# Mutating a nanobody against a Trichinella immunoglobulin domain protein

The target is a putative immunoglobulin domain protein from Trichinella.

Target sequence: MWLKENVSVTALSSAEMRGELQLRCDAEGYDEPLYRWYHNGHRLRRSERVTWRGRRLTVHAVTVHDNGVYSCEAENSAGIVRSFEDYVLSLPVR

Starting nanobody, numbered sequentially along the chain: DVQLVESGGGLVNPGGSLRLSCAASGRGFSLYNVGWFRQAPGKEREFVVAILWNGRTSDAVSLEGRFTISRDNAKNTVYLQINSLRPEDTAVYYCASSRFILPDGTISEKHVDYWGQGTLVTVSS

A model of the two together, with the target as the first chain:
């Protein structure tokens, strides 16, 4: 059982107003980690707009209210590690 | 880059109490799990207690609940209250930060990202 210490949140697509934000939690470990997602330190919950499968998070129809810091945690039987390089969404405010 | 500075050590009588502080400078302190380690003369450094970034705590079972940890993210500071001090608590106490937590909620030295320089606690015999 192992879990690597360094975890990054990587954007898979450019986010534009009303577009889609796709992020990946770049963790490595065995057994396969479970993932948790955070926005500005608050646990994200599944909804029509916020979905994830494993390490991949999707936020649909983004607005300025989705701006801020996205982080993840990866957990397996070796431990829990939080992302050290987070993603910052900065859509323009009109 | 986080810098950790411990304070609050000193000479105390057995049965007394001390409050240690770990003040952090630098970005992102609220994102780190923080632990205290100690090293008694002639001994290896050992884990004492940790507080996670989300506020959960864990401690070494052998401490009998005498150590209480808390954090104030607005002040970038973690506090360690040590009660019912015993001569065997004499040690240099180190603050440590980590993004990695073991399954039992403790911090391994190999996963520590930043160490403080230590503060000496002496309990007279």

Every structure and binding effect described here is predicted by computation, not measured.

## Trial 1: P103→H

P103, in the nanobody's CDR3, rests against target loop residue A78 and neighboring G79. With histidine there, predicted binding is essentially unchanged, so the starting design stays. H103 trades those contacts for a hydrogen bond to target E75, while nanobody D113 ends up near the like-charged target E5. Gains and losses may cancel.

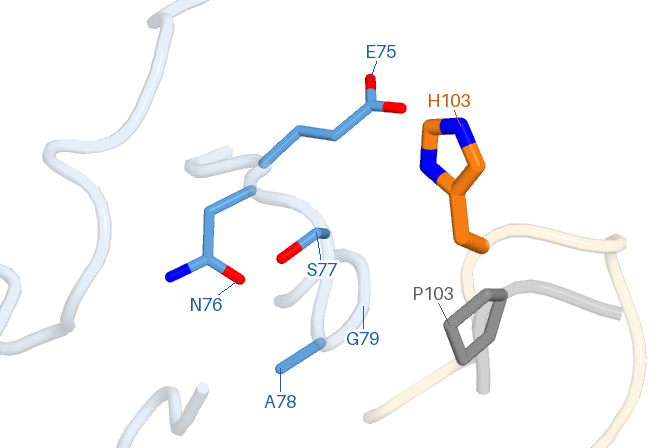
P103→H near target E75, A78 and G79, with the old side chain in gray, the new one in orange and target residues in blue. Only one of the repeated predictions is pictured each time, with dashes for its possible hydrogen bonds; the description keeps to bonds found in a majority of the models.

## Trial 2: F100→M

F100 in CDR3 lies against target L3, E5, G79 and V81. Methionine makes predicted binding much stronger, and this becomes the best design so far.

M100 touches the same four residues, but its surroundings shift. Nanobody L31 moves from target R82 to F84, Y32 joins it there, and I101 settles against target I80. Nanobody R99 loses its backbone hydrogen bond to target R82, and H111 loses contact with target E5. A flexible hydrophobic chain may seat the loop better than a rigid ring does.

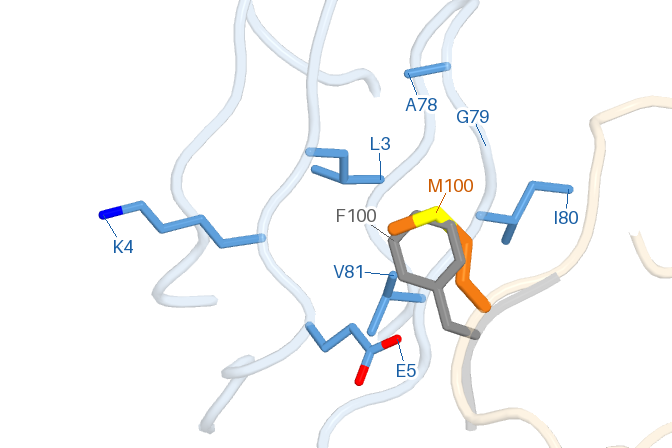
F100→M among target L3, E5, G79 and V81.

## Trial 3: L31→H + R99→H + M100→K

L31 in CDR1 touches target F84. In CDR3, R99 meets target E5 and F84, and M100 covers target L3, E5, G79 and V81. Predicted binding falls sharply, and the mutations are dropped. No reliable bound arrangement emerges. Placing lysine's charge beside hydrophobic side chains could be costly, but any of the three changes may be responsible.

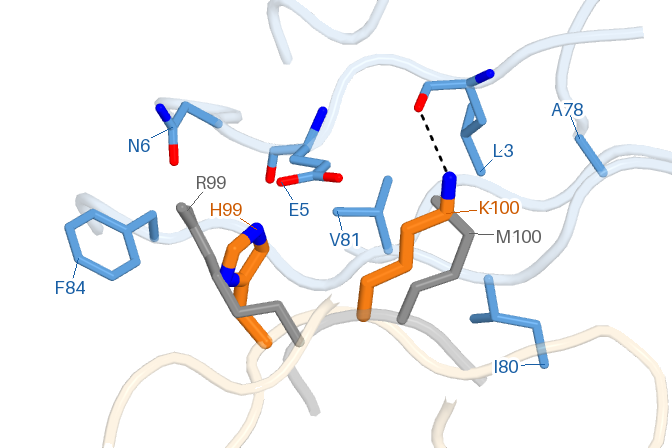
R99→H and M100→K near target L3, E5, V81 and F84.

## Trial 4: L102→F

L102 in CDR3 only grazes target A78, G79 and I80. Predicted binding is weaker with phenylalanine, so leucine stays. The ring makes the same marginal contacts, which leaves the loss unexplained.

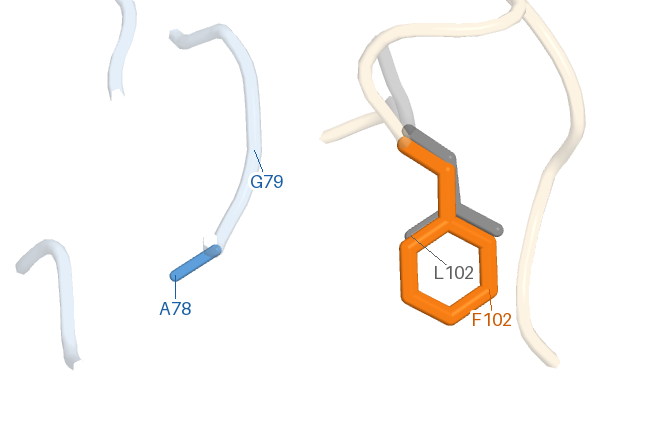
L102→F beside target A78 and G79.

## Trial 5: Y32→M + R99→L + I101→T

Y32 in CDR1 leans on target F84, and R99 touches target E5 and F84. I101 in CDR3 lies against target I80, and their backbones share a hydrogen bond. The combination gives much weaker predicted binding and is discarded.

M32 has no stable partner, L99 keeps only F84, and T101 retains just the backbone bond. Nanobody L31 also slips from F84 to target R82. The thinner packing probably matters, though the mutations' shares cannot be separated.

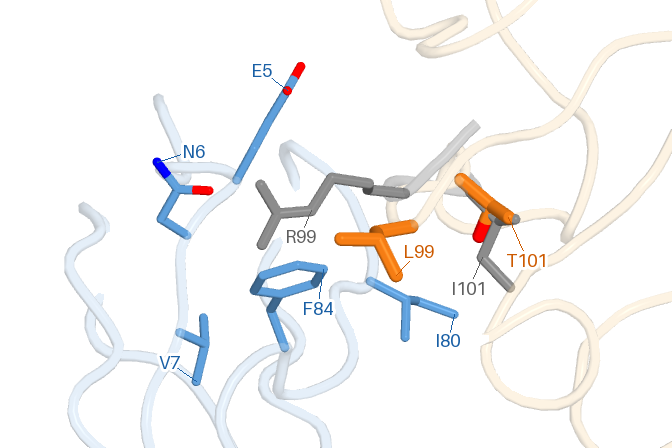
R99→L and I101→T near target E5, I80 and F84.

## Trial 6: Y32→R

This time Y32, the CDR1 ring against target F84, changes alone. Predicted binding weakens, and tyrosine is retained. R32 finds no lasting contact. Nanobody D113 is no longer close to target E5, but any relief from repulsion seems too small to make up for the lost aromatic packing.

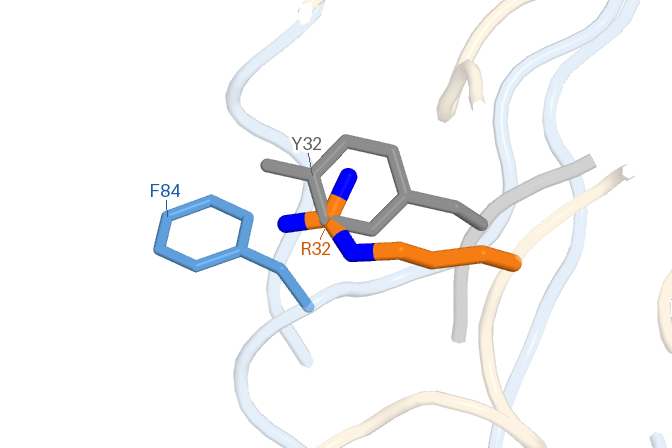
Y32→R beside target F84.

## Trial 7: P103→M

In the best design so far, P103 sits against target S77 and G79. Methionine leaves predicted binding much weaker and is rejected. M103 actually touches more of the target, adding E75 and I80. It may give up proline's restraint on the loop while crowding E75 without the hydrogen bond that histidine offered.

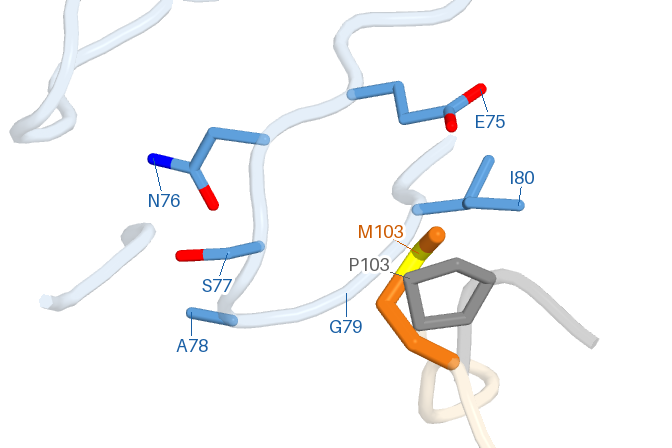
P103→M along target E75, S77, G79 and I80.

## Trial 8: I101→V

I101 contacts target I80 through both packing and a backbone hydrogen bond. Shortening it to valine strengthens predicted binding, giving a new best design so far. V101 keeps both interactions, so the contacts do not explain the gain. Both residues are beta-branched and suit pairing with a strand, and the smaller one may simply fit more comfortably.

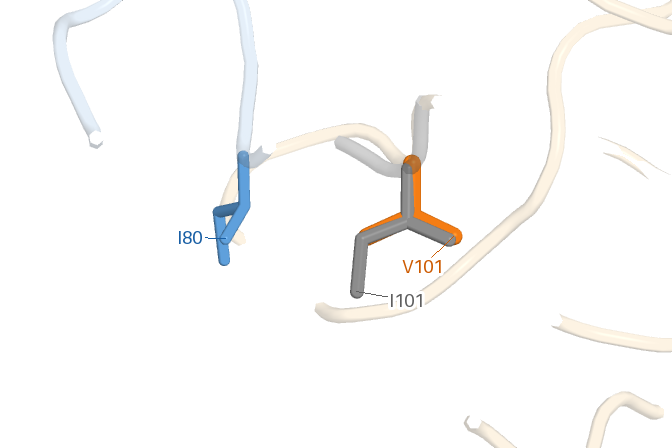
I101→V beside target I80.

## Trial 9: Y32→P

Y32 still lies against target F84. With proline in its place, predicted binding is much weaker, and the mutation is left behind.

P32 merely brushes target R82, and nanobody L31 loses F84 too. In CDR3, R99 exchanges its contact with target E5 for a backbone bond to R82, while P103 shifts from target S77 to A78. Proline removes the aromatic ring and may also distort CDR1.

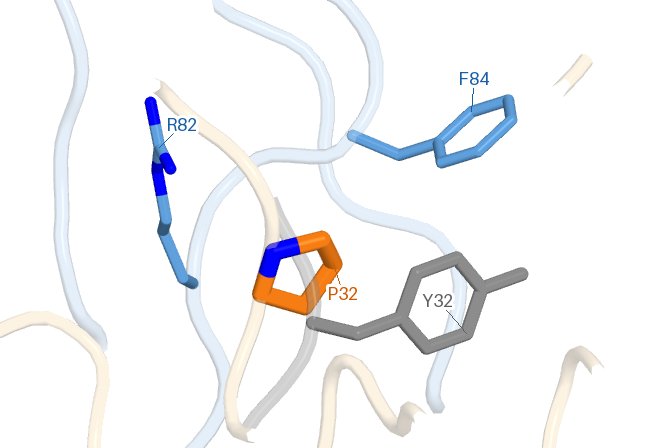
Y32→P near target R82 and F84.

## Trial 10: L31→K

L31 in CDR1 now touches both R82 and F84 on the target. Lysine makes no real difference to predicted binding, so the best design so far stands. K31 keeps both contacts, hydrogen bonds to the F84 backbone and forms a salt bridge with target D86. Its charge also sits near positive R82, which may offset those gains.

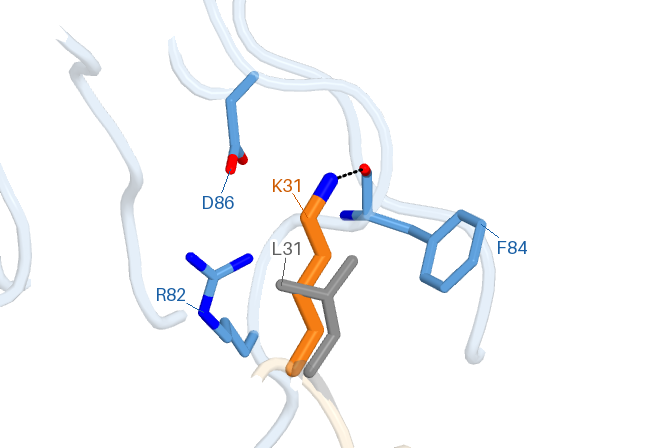
L31→K beside target R82, F84 and D86.

## Trial 11: R99→Y

R99 in CDR3 spans target E5 and F84. Predicted binding drops steeply with tyrosine, so arginine stays. Y99 touches F84 but not E5. Nanobody L31 and Y32 both lose F84, although P103 gains target A78. The new ring plausibly displaces CDR1 from F84, and it removes a positive charge near acidic E5.

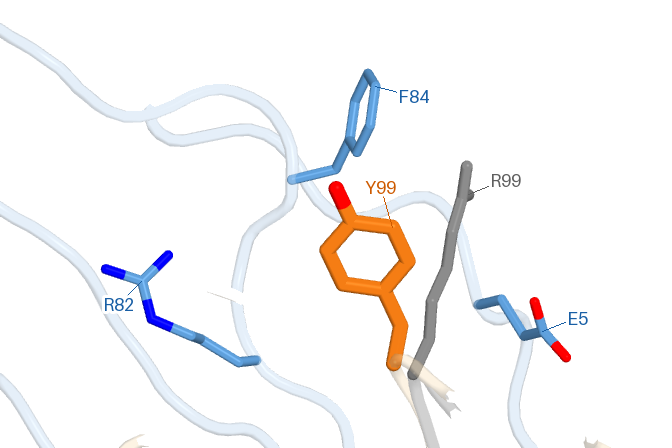
R99→Y near target E5, R82 and F84.

## Trial 12: Y32→I + V101→I + P103→Y

Y32 meets target F84, V101 pairs with target I80, and P103 rests on target S77 and G79. Together the replacements make predicted binding much weaker, and none is kept. The complex cannot be placed with confidence. V101→I undoes the gain from trial 8 and Y32→I removes a ring that appears useful, but each mutation's contribution is unknown.

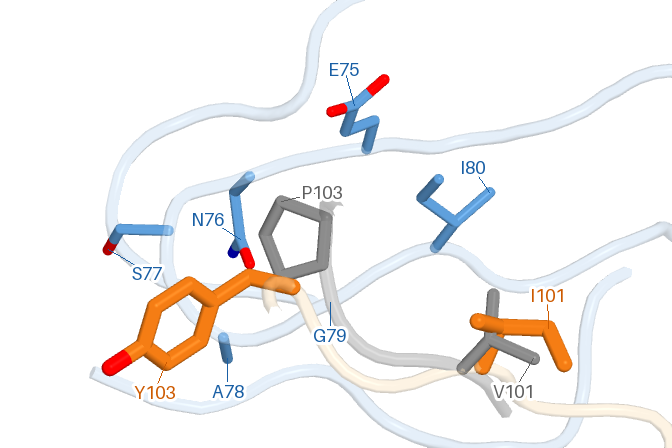
P103→Y and V101→I along target E75 through I80.

## Trial 13: R99→L + V101→N + D113→E

All three sites are in CDR3: R99 touches target E5 and F84, V101 pairs with target I80, and D113 sits near the like charge of E5. The result is much weaker predicted binding, and the set is dropped.

L99 keeps F84 and gains a backbone bond to target R82, but loses E5. N101 holds the backbone bond to I80 without the packing, E113 remains near E5, and nanobody P103 loses target S77. As in trial 5, leucine at 99 accompanies a polar residue at 101, so either could be the main cost.

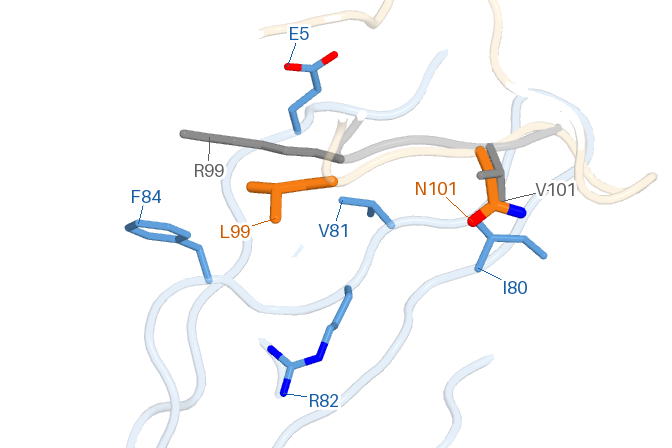
R99→L and V101→N near target E5, I80, R82 and F84.

## Trial 14: Y32→K + L102→I + H111→R

Y32 lies against target F84. In CDR3, L102 skims target A78, G79 and I80, while H111 just reaches target E5 and A78. Predicted binding weakens greatly, so the best design so far is unchanged. There is no dependable bound structure to inspect. Losing Y32 is a reasonable suspect given trials 6 and 9, but it is not isolated here.

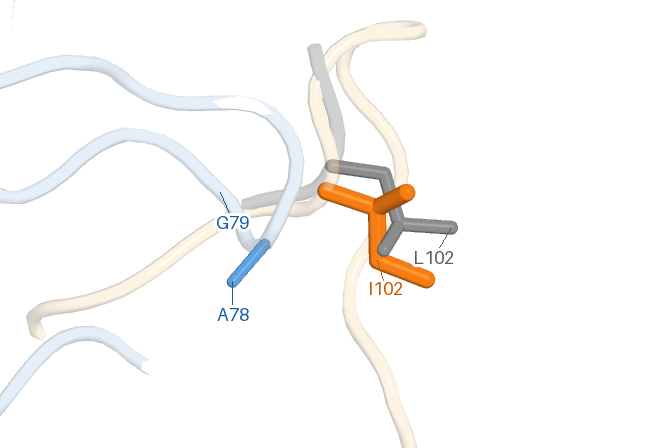
L102→I beside target A78 and G79.

## Trial 15: N54→K

N54 in CDR2 makes only faint contact with target Y38 and E73. Lysine gives much weaker predicted binding and is not adopted. K54 lies against Y38 but forms no salt bridge with E73. Meanwhile, nanobody R99 loses target E5 and M100 loses target V81, suggesting that the longer side chain nudges the whole nanobody out of position.

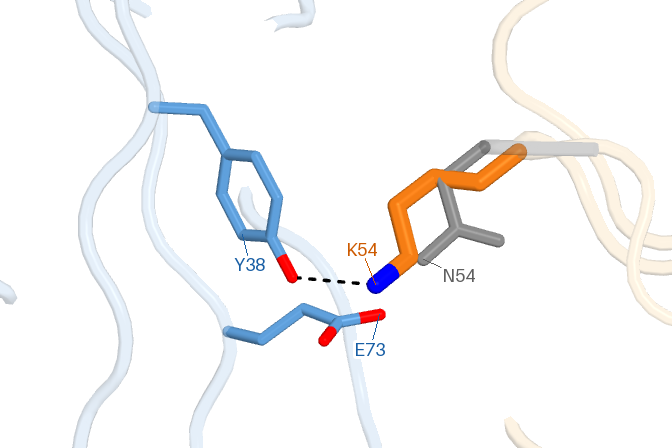
N54→K near target Y38 and E73.

## Trial 16: P103→Q

P103 contacts target S77 and G79. Predicted binding holds about level with glutamine, and proline stays. Q103 touches target E75 and S77 and hydrogen bonds to both E75 and the backbone of target N76, while nanobody M100 loses target V81. As with histidine, polar bonds may just repay what is lost with proline.

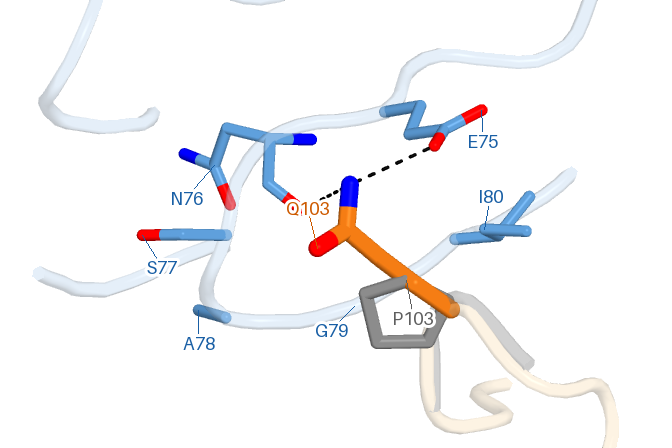
Q103 and the proline it replaces near target E75, N76 and S77.

## Trial 17: W53→R

W53 in CDR2 lies against target Y38, E73 and R82 and hydrogen bonds to E73. Predicted binding is much weaker with arginine, so tryptophan remains. No trustworthy binding position is found. Arginine could in principle pair with E73, but it lacks the broad ring and would bring a positive charge toward R82.

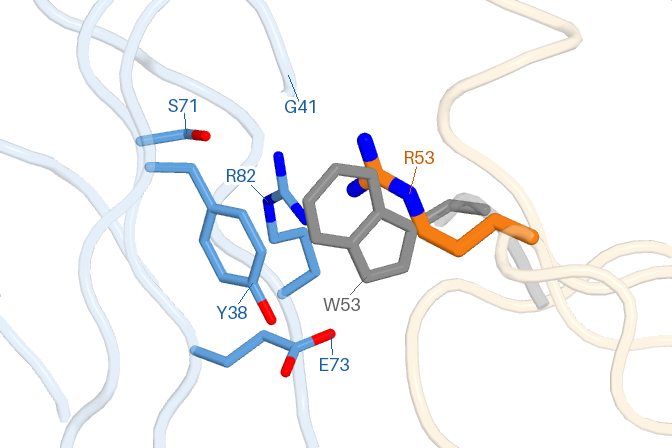
W53→R among target Y38, E73 and R82.

## Trial 18: D113→E

D113 in CDR3 sits close to target E5, another acid. Glutamate leaves predicted binding about where it was and is not carried forward. E113 is still near E5, so any repulsion presumably persists.

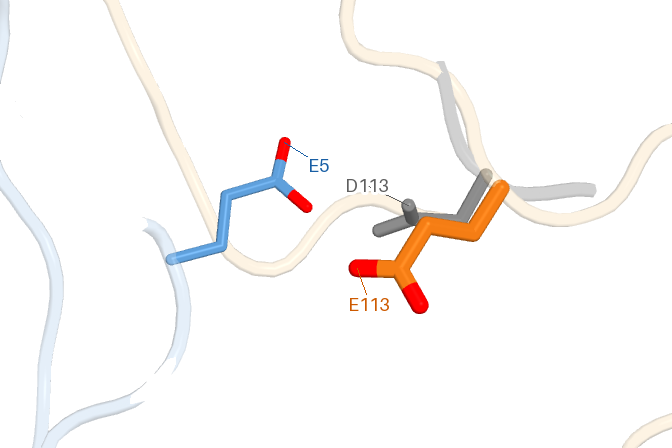
D113→E near target E5.

## Trial 19: L31→K + L52→Q + D113→K

L31 touches target R82 and F84, L52 in CDR2 has no consistent target contact, and D113 lies near target E5. Predicted binding is stronger, and all three mutations are kept.

K31 repeats its trial 10 contacts, including the salt bridge to target D86. Q52 grazes target E73, and K113 grazes E5, with the acid pairing gone. Nanobody R56 gains a salt bridge to E73, despite nearby target R36, and R99 hydrogen bonds to the backbone of target R82.

Since L31→K alone was neutral, the gain probably needs at least one of the other mutations. Relief of repulsion at E5 and the R56 salt bridge are both plausible contributors.

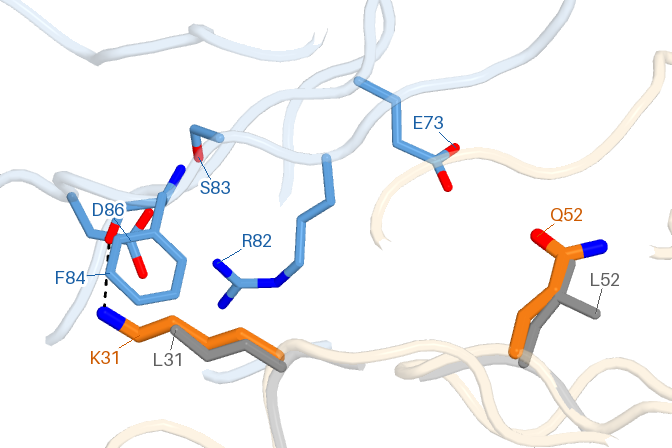
L31→K and L52→Q near target E73, R82, F84 and D86.

## The final design and what this target favors

The best design overall comes from trial 19 and carries L31→K + L52→Q + F100→M + I101→V + D113→K. Its interface is modelled with confidence, and its predicted binding is much stronger than that of the starting nanobody.

Final sequence: DVQLVESGGGLVNPGGSLRLSCAASGRGFSKYNVGWFRQAPGKEREFVVAIQWNGRTSDAVSLEGRFTISRDNAKNTVYLQINSLRPEDTAVYYCASSRMVLPDGTISEKHVKYWGQGTLVTVSS

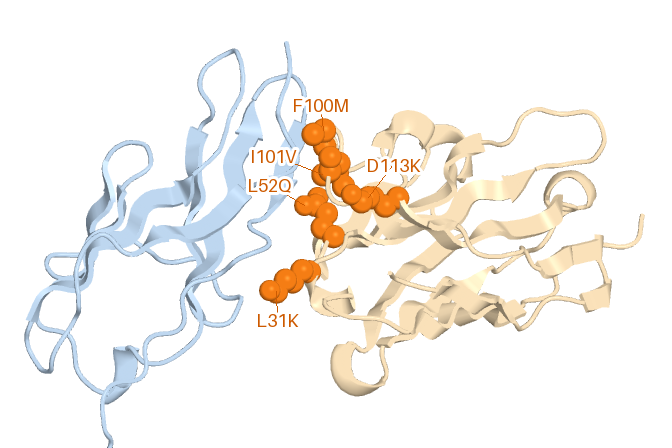
The final complex, with the target in pale blue, the nanobody in pale orange and side chains that differ from the start as orange spheres.

The predictions favor a CDR3 that fits closely along the target's G79–R82 strand. That means flexible, hydrophobic methionine at nanobody position 100, against target L3 and V81, and compact valine at 101, paired with target I80. Arginine suits 99, between target E5 and F84. At 103, proline or a side chain that hydrogen bonds to target E75 is tolerated.

In the other loops, the predictions favor aromatic residues: Y32 against target F84, and W53 across target Y38, E73 and R82. Around these, the best design places K31 by target D86 and R56 by target E73, and has no acid at 113, though none of these features is shown to help alone.

The changes to avoid are replacing nanobody Y32 or W53, adding a ring at 99 or 102, and putting lysine at 54 or methionine at 103. On this target, extra contacts alone are a poor guide to stronger predicted binding.